# Side-chain swaps in a minibinder against CchlT

Target, CchlT from Actinomycetes: MLGVMTEVLFSRENGWIPRVIRENGELVLELGAGADANRDPRRFTLPISEAHLAVIRSDLVRHLLLWSAILPLCAAAGIRGPLDERAAVALLDPILLGAPAEVESFFQDIRWDVRRLVAQGADVELLGRGRLFAALGSATERADWSLVREYDANRGRAR

Starting binder, 93 residues: SKEKAKALKKRVRALLKFAEEAYPKYKDIYENSELTEEQRELVIKIIEALEKIIPIKKYILENPINPEILKLYKYAHDLEEQQFFFEDSLKAS

Predicted starting complex, target first:
């Protein structure tokens, strides 16, 4: 008797950023968003491709931009409603595979969560001007937690 | 490093401004709006999160970066993510 089989293929140190899993043989992006009836984050998944995973592994900026664009769709699902999966899947190619200028143009046509990008180190003024890659250019997974890791690494050293 | 500490504090200042703008808005919503039971619970949770987040971020900005401050930074970050989830759910309702 087989239960649900889940394998984490890629995650970032900041666990709020969506991760990639294989769930029952399917490659999916998994994130927590919104609140359920118990006020815990709801779990959302959407199917992705190997090409999408390759970009997510190598490009933190596009990973964060995708996250910011999916979150409004999760919010629209509310406490109990389903994710508009077709709308969410439609975000993947433009954001992950498009040229930077095309991505910035695409963001003018969609809703996205400025709060999450600022929390990840994005420059607020550049975001407001639509310069998304410049705004996130210095942002990295390590930048979000880098001081904690730096302090932890130095804790045992004589000074 | 000094540059990483300055970047972290710049980020904290921006997020504190968001929190300080949100707090009176949600207090007003709680006191002056007709809310369903589910909406009222979400507004309460948002307010409770902001009441913790704001003083923590002020404390972070008033002190040099050290391990205690970094732990508070991570704790406030988690509270902010919860606040954002509650806000998202409230707007959908």
């Amino acid at each position: 008797m087989l239960g649900v089989m889940t394998e984490v293929l890629f995650s970032r140190e900041n666990g709020w950023i969506p991760r990639v899993i294989r769930e029952n043989g399917e490659l999916v992006l998994e994130l927590g968003a919104g609140a359920d009836a118990n006020r815990d984050p709801r779990r959302f998944t959407l199917p992705i491709s190997e090409a999408h995973l390759a970009v997510i592994r190598s490009d933190l900026v596009r990973h964060l931009l995708l996250w910011s664009a999916i979150l409004p769709l999760c919010a629209a699902a509310g406490i109990r409603g389903p994710l508009d999966e077709r709308a969410a899947v439609a975000l993947l190619d433009p954001i992950l595979l498009g040229a930077p200028a095309e991505v910035e143009s695409f963001f003018q046509d969609i809703r996205w969560d400025v709060r999450r990008l600022v929390a990840q180190g994005a420059d607020v003024e550049l975001l407001g001007r639509g310069r998304l890659f410049a705004a996130l250019g210095s942002a990295t997974e390590r930048a979000d937690w880098s001081l904690v890791r730096e302090y932890d690494a130095n804790r045992g050293r004589a000074r | 490093s000094k540059e990483k500490a300055k970047a972290l504090k710049k980020r904290v200042r921006a997020l504190l401004k968001f929190a300080e703008e949100a707090y009176p808005k949600y207090k007003d919503i709680y006191e002056n709006s007709e809310l369903t039971e589910e909406q009222r619970e979400l507004v309460i949770k948002i307010i409770e999160a902001l009441e913790k987040i704001i003083p923590i971020k002020k404390y972070i900005l008033e002190n040099p970066i050290n391990p205690e401050i970094l732990k508070l930074y991570k704790y406030a970050h988690d509270l902010e993510e919860q606040q954002f989830f509650f806000e998202d759910s409230l707007k959908a309702s």

The site on the target includes two tryptophans (Trp16 and Trp145), a stretch of small residues (Gly32 to Ala35), the nonpolar side chains of Val118, Leu147 and Val148, and several arginines (Arg39, Arg80, Arg115, Arg116 and Arg142). The binder meets it mainly through helix 3, with further contacts from helices 1 and 2. All structures and binding effects described here are computed, not measured.

Each variant is made from, and compared with, the best design so far, called the parent. Swapped residues belong to the binder, and their contact partners to the target.

## 1. Glu41→Met + Glu81→Lys

Glu41 in helix 2 forms a salt bridge with Arg39, while Glu81 in helix 3 lies against Trp16 and pairs with Arg116. With both swaps, interaction with the target is predicted to be disfavoured, and the parent stays.

Met41 finds no stable partner, Lys81 only grazes Asn14, and the binder's Asp78 loses its hydrogen bond to Trp16. Giving up two salt bridges and adding positive charge near Arg116 could explain the decline, though neither swap can be blamed alone.

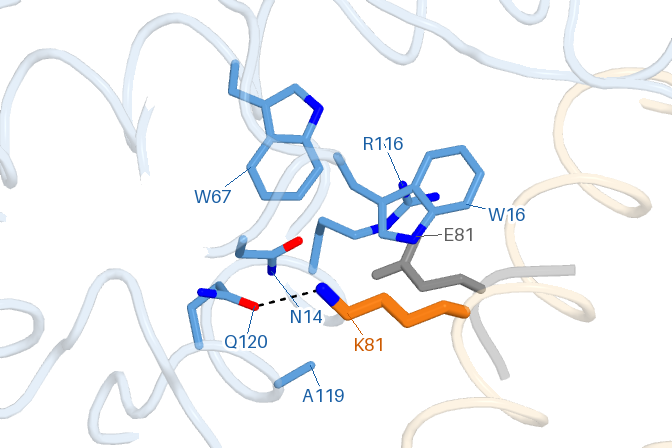
Glu81→Lys near target Asn14, Trp16 and Arg116, with the old side chain in gray, the new one in orange and target residues in blue. In every panel, a dashed line is a polar contact in that particular model; the text counts only contacts that most of the models share.

## 2. Glu81→Met

Glu81, which touches Trp16 and bridges to Arg116, now changes alone. Carrying Met81, the binder is predicted to bind better than the parent, and this variant replaces it.

Methionine packs against both Trp16 and Arg116. A flexible, uncharged chain probably suits the space beside the indole ring better than a carboxylate, which is costly to strip of water.

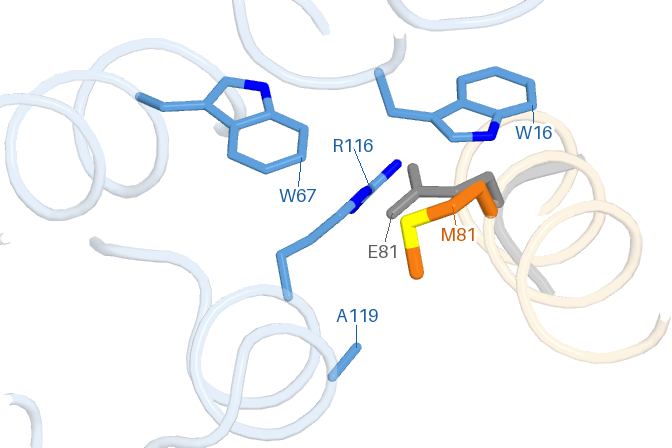
Glu81→Met with target Trp16, Trp67, Arg116 and Ala119.

## 3. Glu38→Ser

In the parent, Glu38 of helix 2 forms a salt bridge with Arg80. Given serine here, predicted binding drops, and the swap is discarded.

Ser38 makes no lasting contact, and the binder's Lys45 now sits near the like-charged Arg39. Serine is probably too short to reach the target loop carrying Ile79 and Arg80.

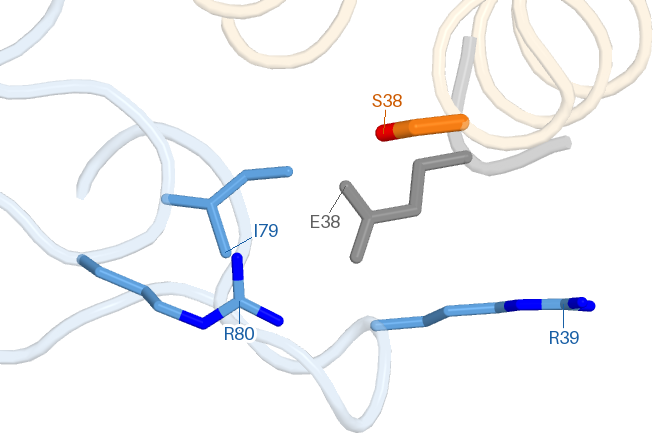
Glu38→Ser with target Arg39, Ile79 and Arg80.

## 4. Pro67→Leu

Pro67, early in helix 3, rests against Tyr151 and Arg155. Predicted affinity is essentially flat with leucine, so proline stays.

Leu67 keeps the Tyr151 contact but not the one with Arg155. Either nonpolar side chain appears adequate here.

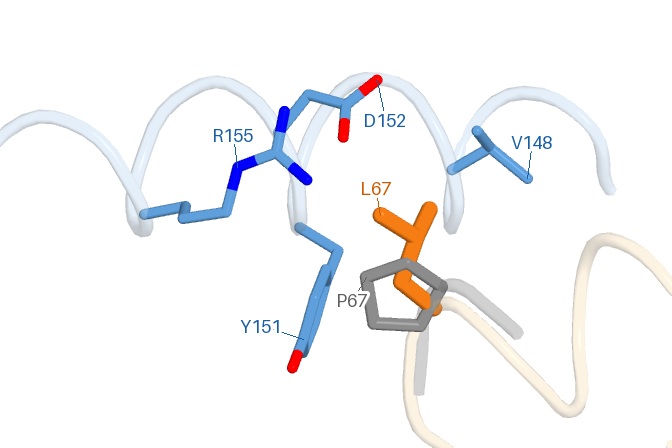
Pro67→Leu with target Val148, Tyr151 and Arg155.

## 5. Ala5→Val + Arg11→Ala

Both positions lie in helix 1. Ala5 brushes Leu147, and Arg11 packs against Gly121 and Arg142, bringing two positive charges together. The pair is predicted to enhance affinity, and both swaps enter the parent.

Val5 lightly touches Leu147 and Tyr151, while Ala11 just reaches Val118 and Arg142. The binder's Lys10 also gains a salt bridge with Glu125. Relief of repulsion from Arg142 is a plausible cause, but the share of each swap is unknown.

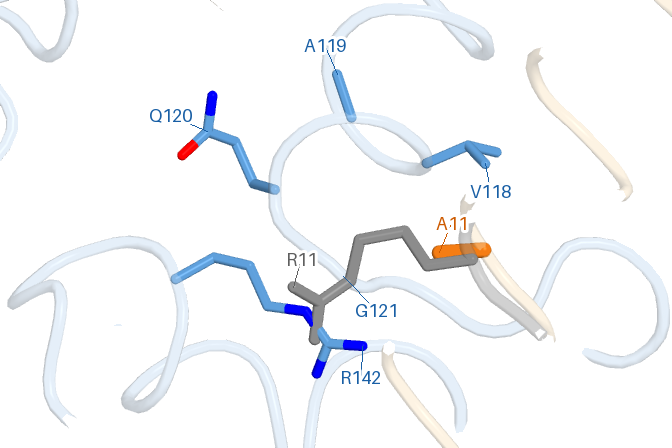
Arg11→Ala with target Val118, Gly121 and Arg142.

## 6. Phe85→Asn

Phe85 in helix 3 has broad contacts, spanning Trp16, Gly32, Ala33, Gly34, Pro41 and Arg116. In silico, asparagine should raise affinity, and this variant becomes the parent.

Asn85 still packs against Ala33 and Gly34 and adds a hydrogen bond to Arg116. A compact amide may fit between the exposed backbone and the arginine more comfortably than a ring, despite touching fewer residues.

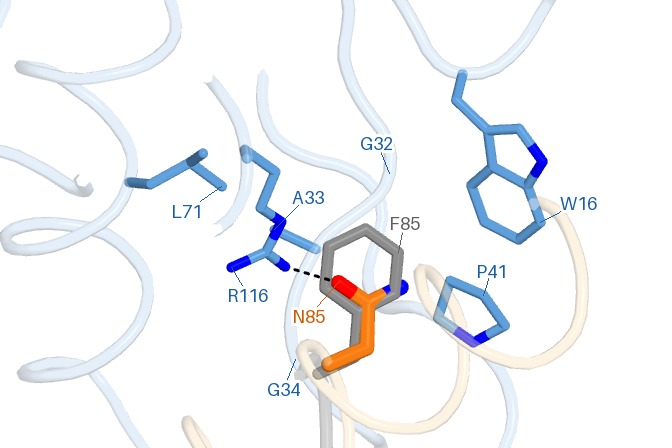
Phe85→Asn with target Trp16, Gly32 to Gly34, Pro41 and Arg116.

## 7. Met81→Gln

Met81 lies against Trp16 and Arg116. With glutamine, the modelled interaction is practically unaffected, and methionine is retained.

Gln81 keeps the Trp16 contact and hydrogen-bonds to Arg116. Since glutamine matches methionine, which outperforms glutamate, the position seems to favour a long neutral side chain, polar or not.

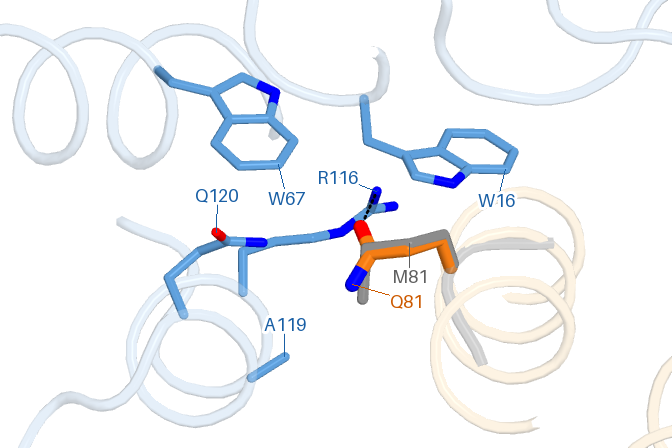
Met81→Gln with target Trp16, Arg116 and Gln120.

## 8. His77→Phe + Asp78→Asn

In helix 3, His77 hydrogen-bonds to Asn14 and Gln120 and packs against Ala119 and Trp145, while Asp78 hydrogen-bonds to Trp16. Carrying both swaps, the binder is expected to bind like the parent, and neither is kept.

Phe77 gives up the hydrogen bonds but touches Asn14, Trp16, Ala119 and Trp145. Asn78 preserves the bond to Trp16. Wider packing may offset the lost polar contacts.

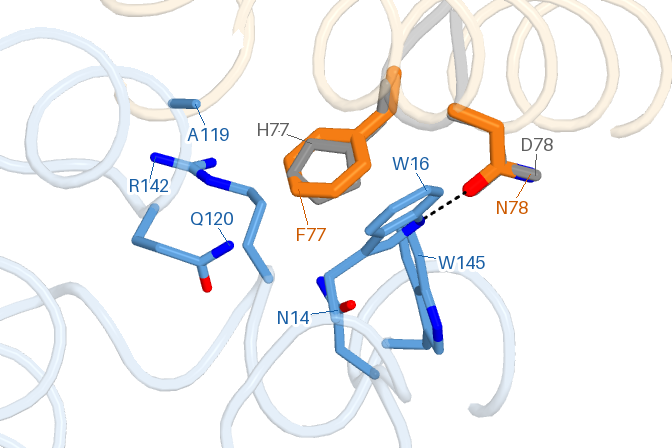
His77→Phe + Asp78→Asn with target Asn14, Trp16, Gln120 and Trp145.

## 9. Lys4→His

Lys4 in helix 1 lies along Leu147 and pairs with Glu150. Given histidine, computed binding stays about level, and the parent is unchanged.

His4 holds no persistent contact, which suggests that the salt bridge near the binder's terminus contributes little.

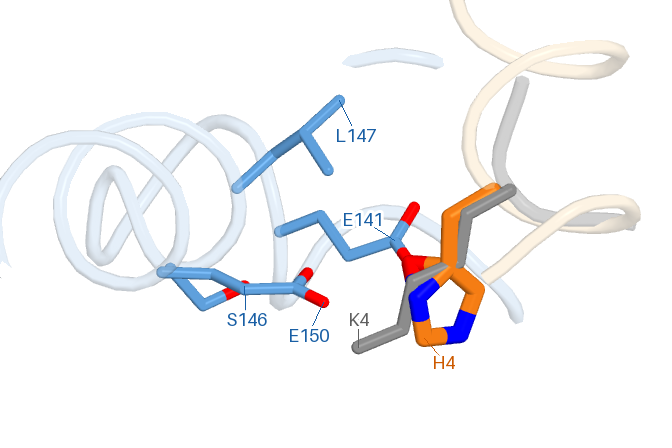
Lys4→His with target Ser146, Leu147 and Glu150.

## 10. Ile65→Val

Ile65, in the loop before helix 3, touches Tyr151. The prediction for valine shows no clear shift in affinity, so isoleucine remains.

Val65 reaches the same tyrosine, and the extra carbon of isoleucine appears dispensable.

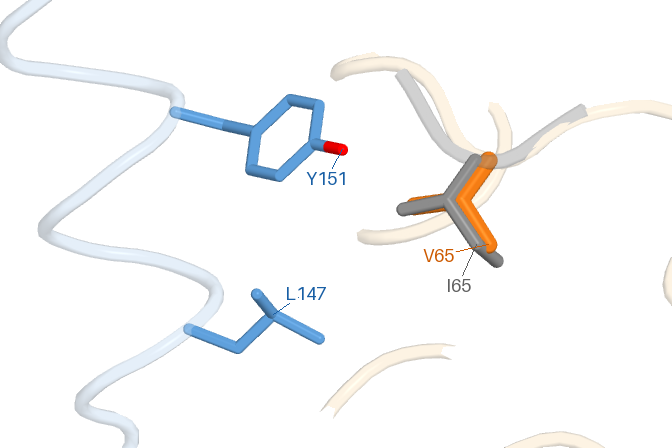
Ile65→Val with target Leu147 and Tyr151.

## 11. Asn85→Tyr + Phe86→Ala

Asn85 contacts Ala33 and Gly34 and hydrogen-bonds to Arg116. Its neighbour Phe86 packs against Ala35 and Arg39. The combination is predicted to reduce affinity and is set aside.

Tyr85 covers much of the surface that phenylalanine did and hydrogen-bonds to the Gly32 backbone, but not to Arg116. Ala86 only skims Ala35. The return of a ring at 85, the loss of one at 86, or both could be responsible.

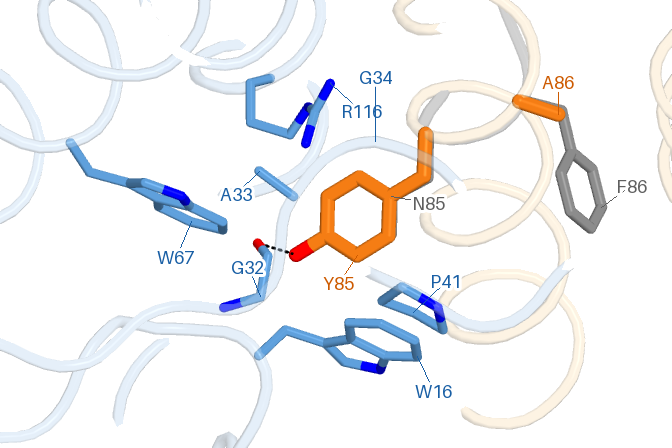
Asn85→Tyr + Phe86→Ala with target Trp16, Gly32 to Gly34, Pro41 and Arg116.

## 12. Glu38→Gln

Glu38 packs against Ile79 and forms its salt bridge with Arg80. In silico, glutamine should not appreciably alter affinity, and glutamate stays.

Gln38 loses the salt bridge but still touches Ile79. Taken with the serine variant, this suggests that reach matters more than charge here.

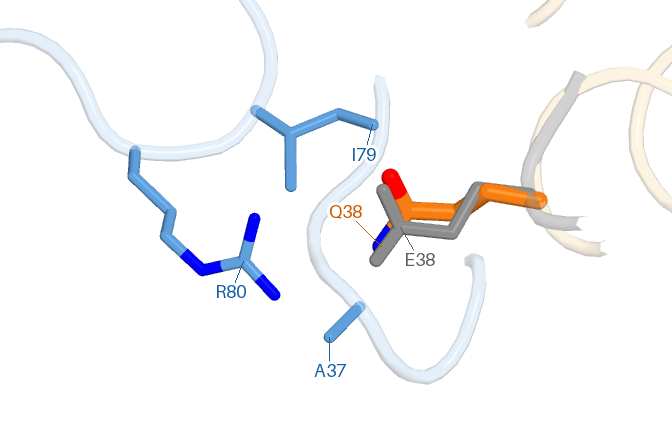
Glu38→Gln with target Ala37, Ile79 and Arg80.

## 13. Ala14→Tyr + Asn85→His

Ala14 in helix 1 touches Val124, and Asn85 sits against Ala33 and Gly34, bonded to Arg116. Under this variant, the modelled interaction is disfavoured, and the parent stands.

Tyr14 contacts Val118 as well as Val124. His85 spreads over Trp16, Ala33, Gly34 and Pro41, without the hydrogen bond to Arg116. The result fits a preference against rings at 85, although Tyr14 may contribute.

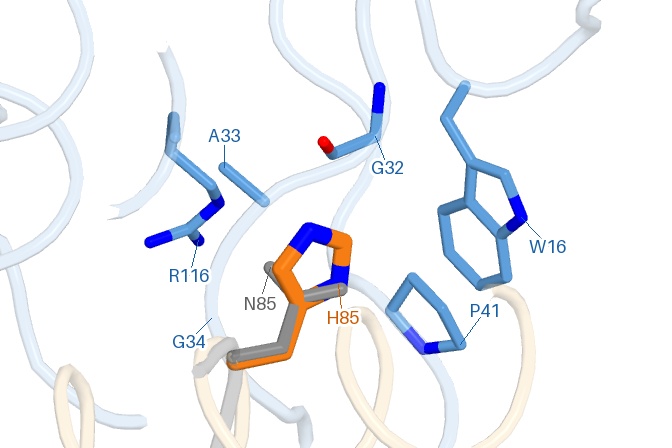
Asn85→His with target Trp16, Ala33, Gly34, Pro41 and Arg116.

## 14. Lys74→Arg + Glu87→Trp

In helix 3, Lys74 lies against Trp145 and Glu87 forms a salt bridge with Arg115. Carrying both swaps, the binder is predicted to bind far worse than the parent, and neither is adopted.

The complex cannot be modelled reliably, so no new contacts can be assigned. Tryptophan cannot maintain the salt bridge, and arginine may fit poorly beside Trp145, but both explanations are conjecture.

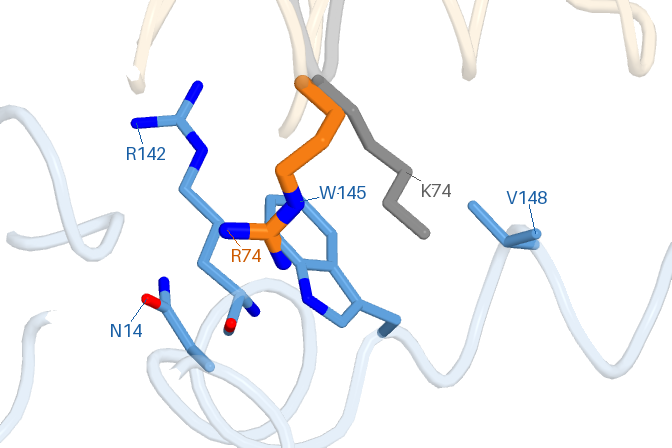
Lys74→Arg, laid onto the parent's pose, with target Asn14, Arg142, Trp145 and Val148.

## 15. Phe84→Trp

Phe84 in helix 3 packs against Arg115 and Arg116. Given tryptophan, predicted binding holds roughly steady, and phenylalanine is retained.

Trp84 keeps both contacts and extends to Ala119. Either ring can apparently lie along these arginines, with no evident benefit from the larger one.

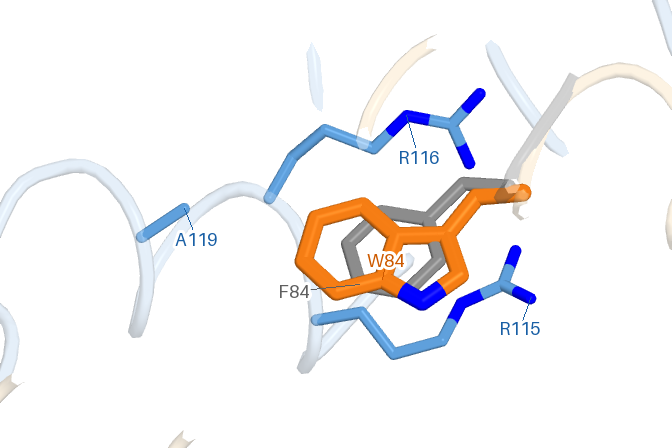
Phe84→Trp with target Arg115, Arg116 and Ala119.

## 16. Lys4→Arg + Pro67→Glu

Lys4 touches Leu147 and pairs with Glu150, while Pro67 rests against Arg155. Computed affinity is close to flat for this pair, leaving the parent in place.

Arg4 keeps the lysine's contacts and adds a hydrogen bond to Ser146. Glu67 forms a salt bridge with Arg155 but also approaches the like-charged Asp152. These effects may cancel, or both positions may simply be tolerant, as their single swaps suggest.

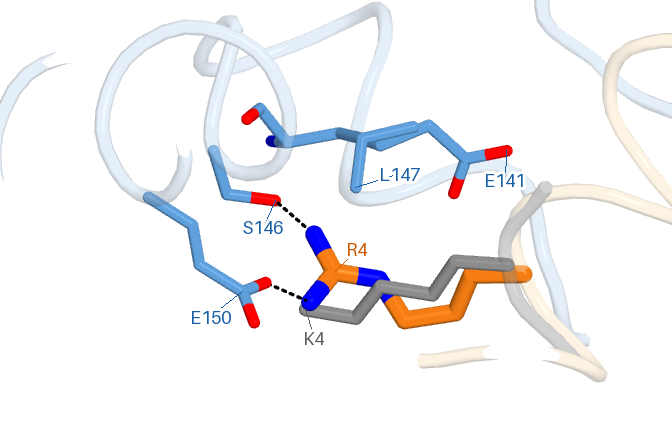
Lys4→Arg with target Ser146, Leu147 and Glu150.

## The final design

The best design is variant 6, carrying Ala5→Val + Arg11→Ala + Glu81→Met + Phe85→Asn. It is predicted to bind far better than the starting binder, and its interface is modelled with confidence.

Final sequence: SKEKVKALKKAVRALLKFAEEAYPKYKDIYENSELTEEQRELVIKIIEALEKIIPIKKYILENPINPEILKLYKYAHDLEMQQFNFEDSLKAS

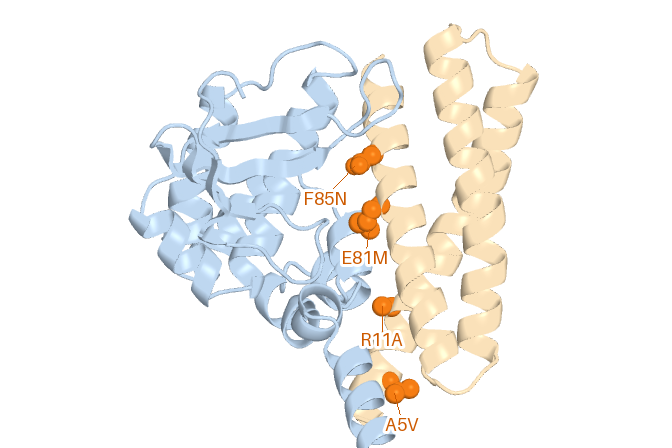
The whole final complex, with the target in pale blue, the binder in pale orange and the side chains that differ from the start as orange spheres.

## What the predictions favour against CchlT

Helix 3 of the binder carries most of the interface. The predictions favour a long neutral side chain at 81, methionine or glutamine, against target Trp16 and Arg116. At 85 they favour a small amide that can hydrogen-bond to Arg116. Either ring tried serves at 77 and at 84, and either aspartate or asparagine at 78 bonds to Trp16. Binder Lys74, Phe86, Glu87 and Glu41 are sensible to keep, although each was changed only within an unfavourable pair.

In helix 2, position 38 appears to need the length of glutamate or glutamine to reach the target's Ile79 and Arg80 loop. In helix 1, valine at 5 with alanine at 11 is favoured, while binder positions 4, 65 and 67 tolerate the swaps tried.

The predictions argue against rings at 85, glutamate at 81 and a side chain as short as serine at 38. More tentatively, they discourage positive charge facing target Arg116 or Arg142. Added contacts alone are a poor guide to predicted affinity at this site.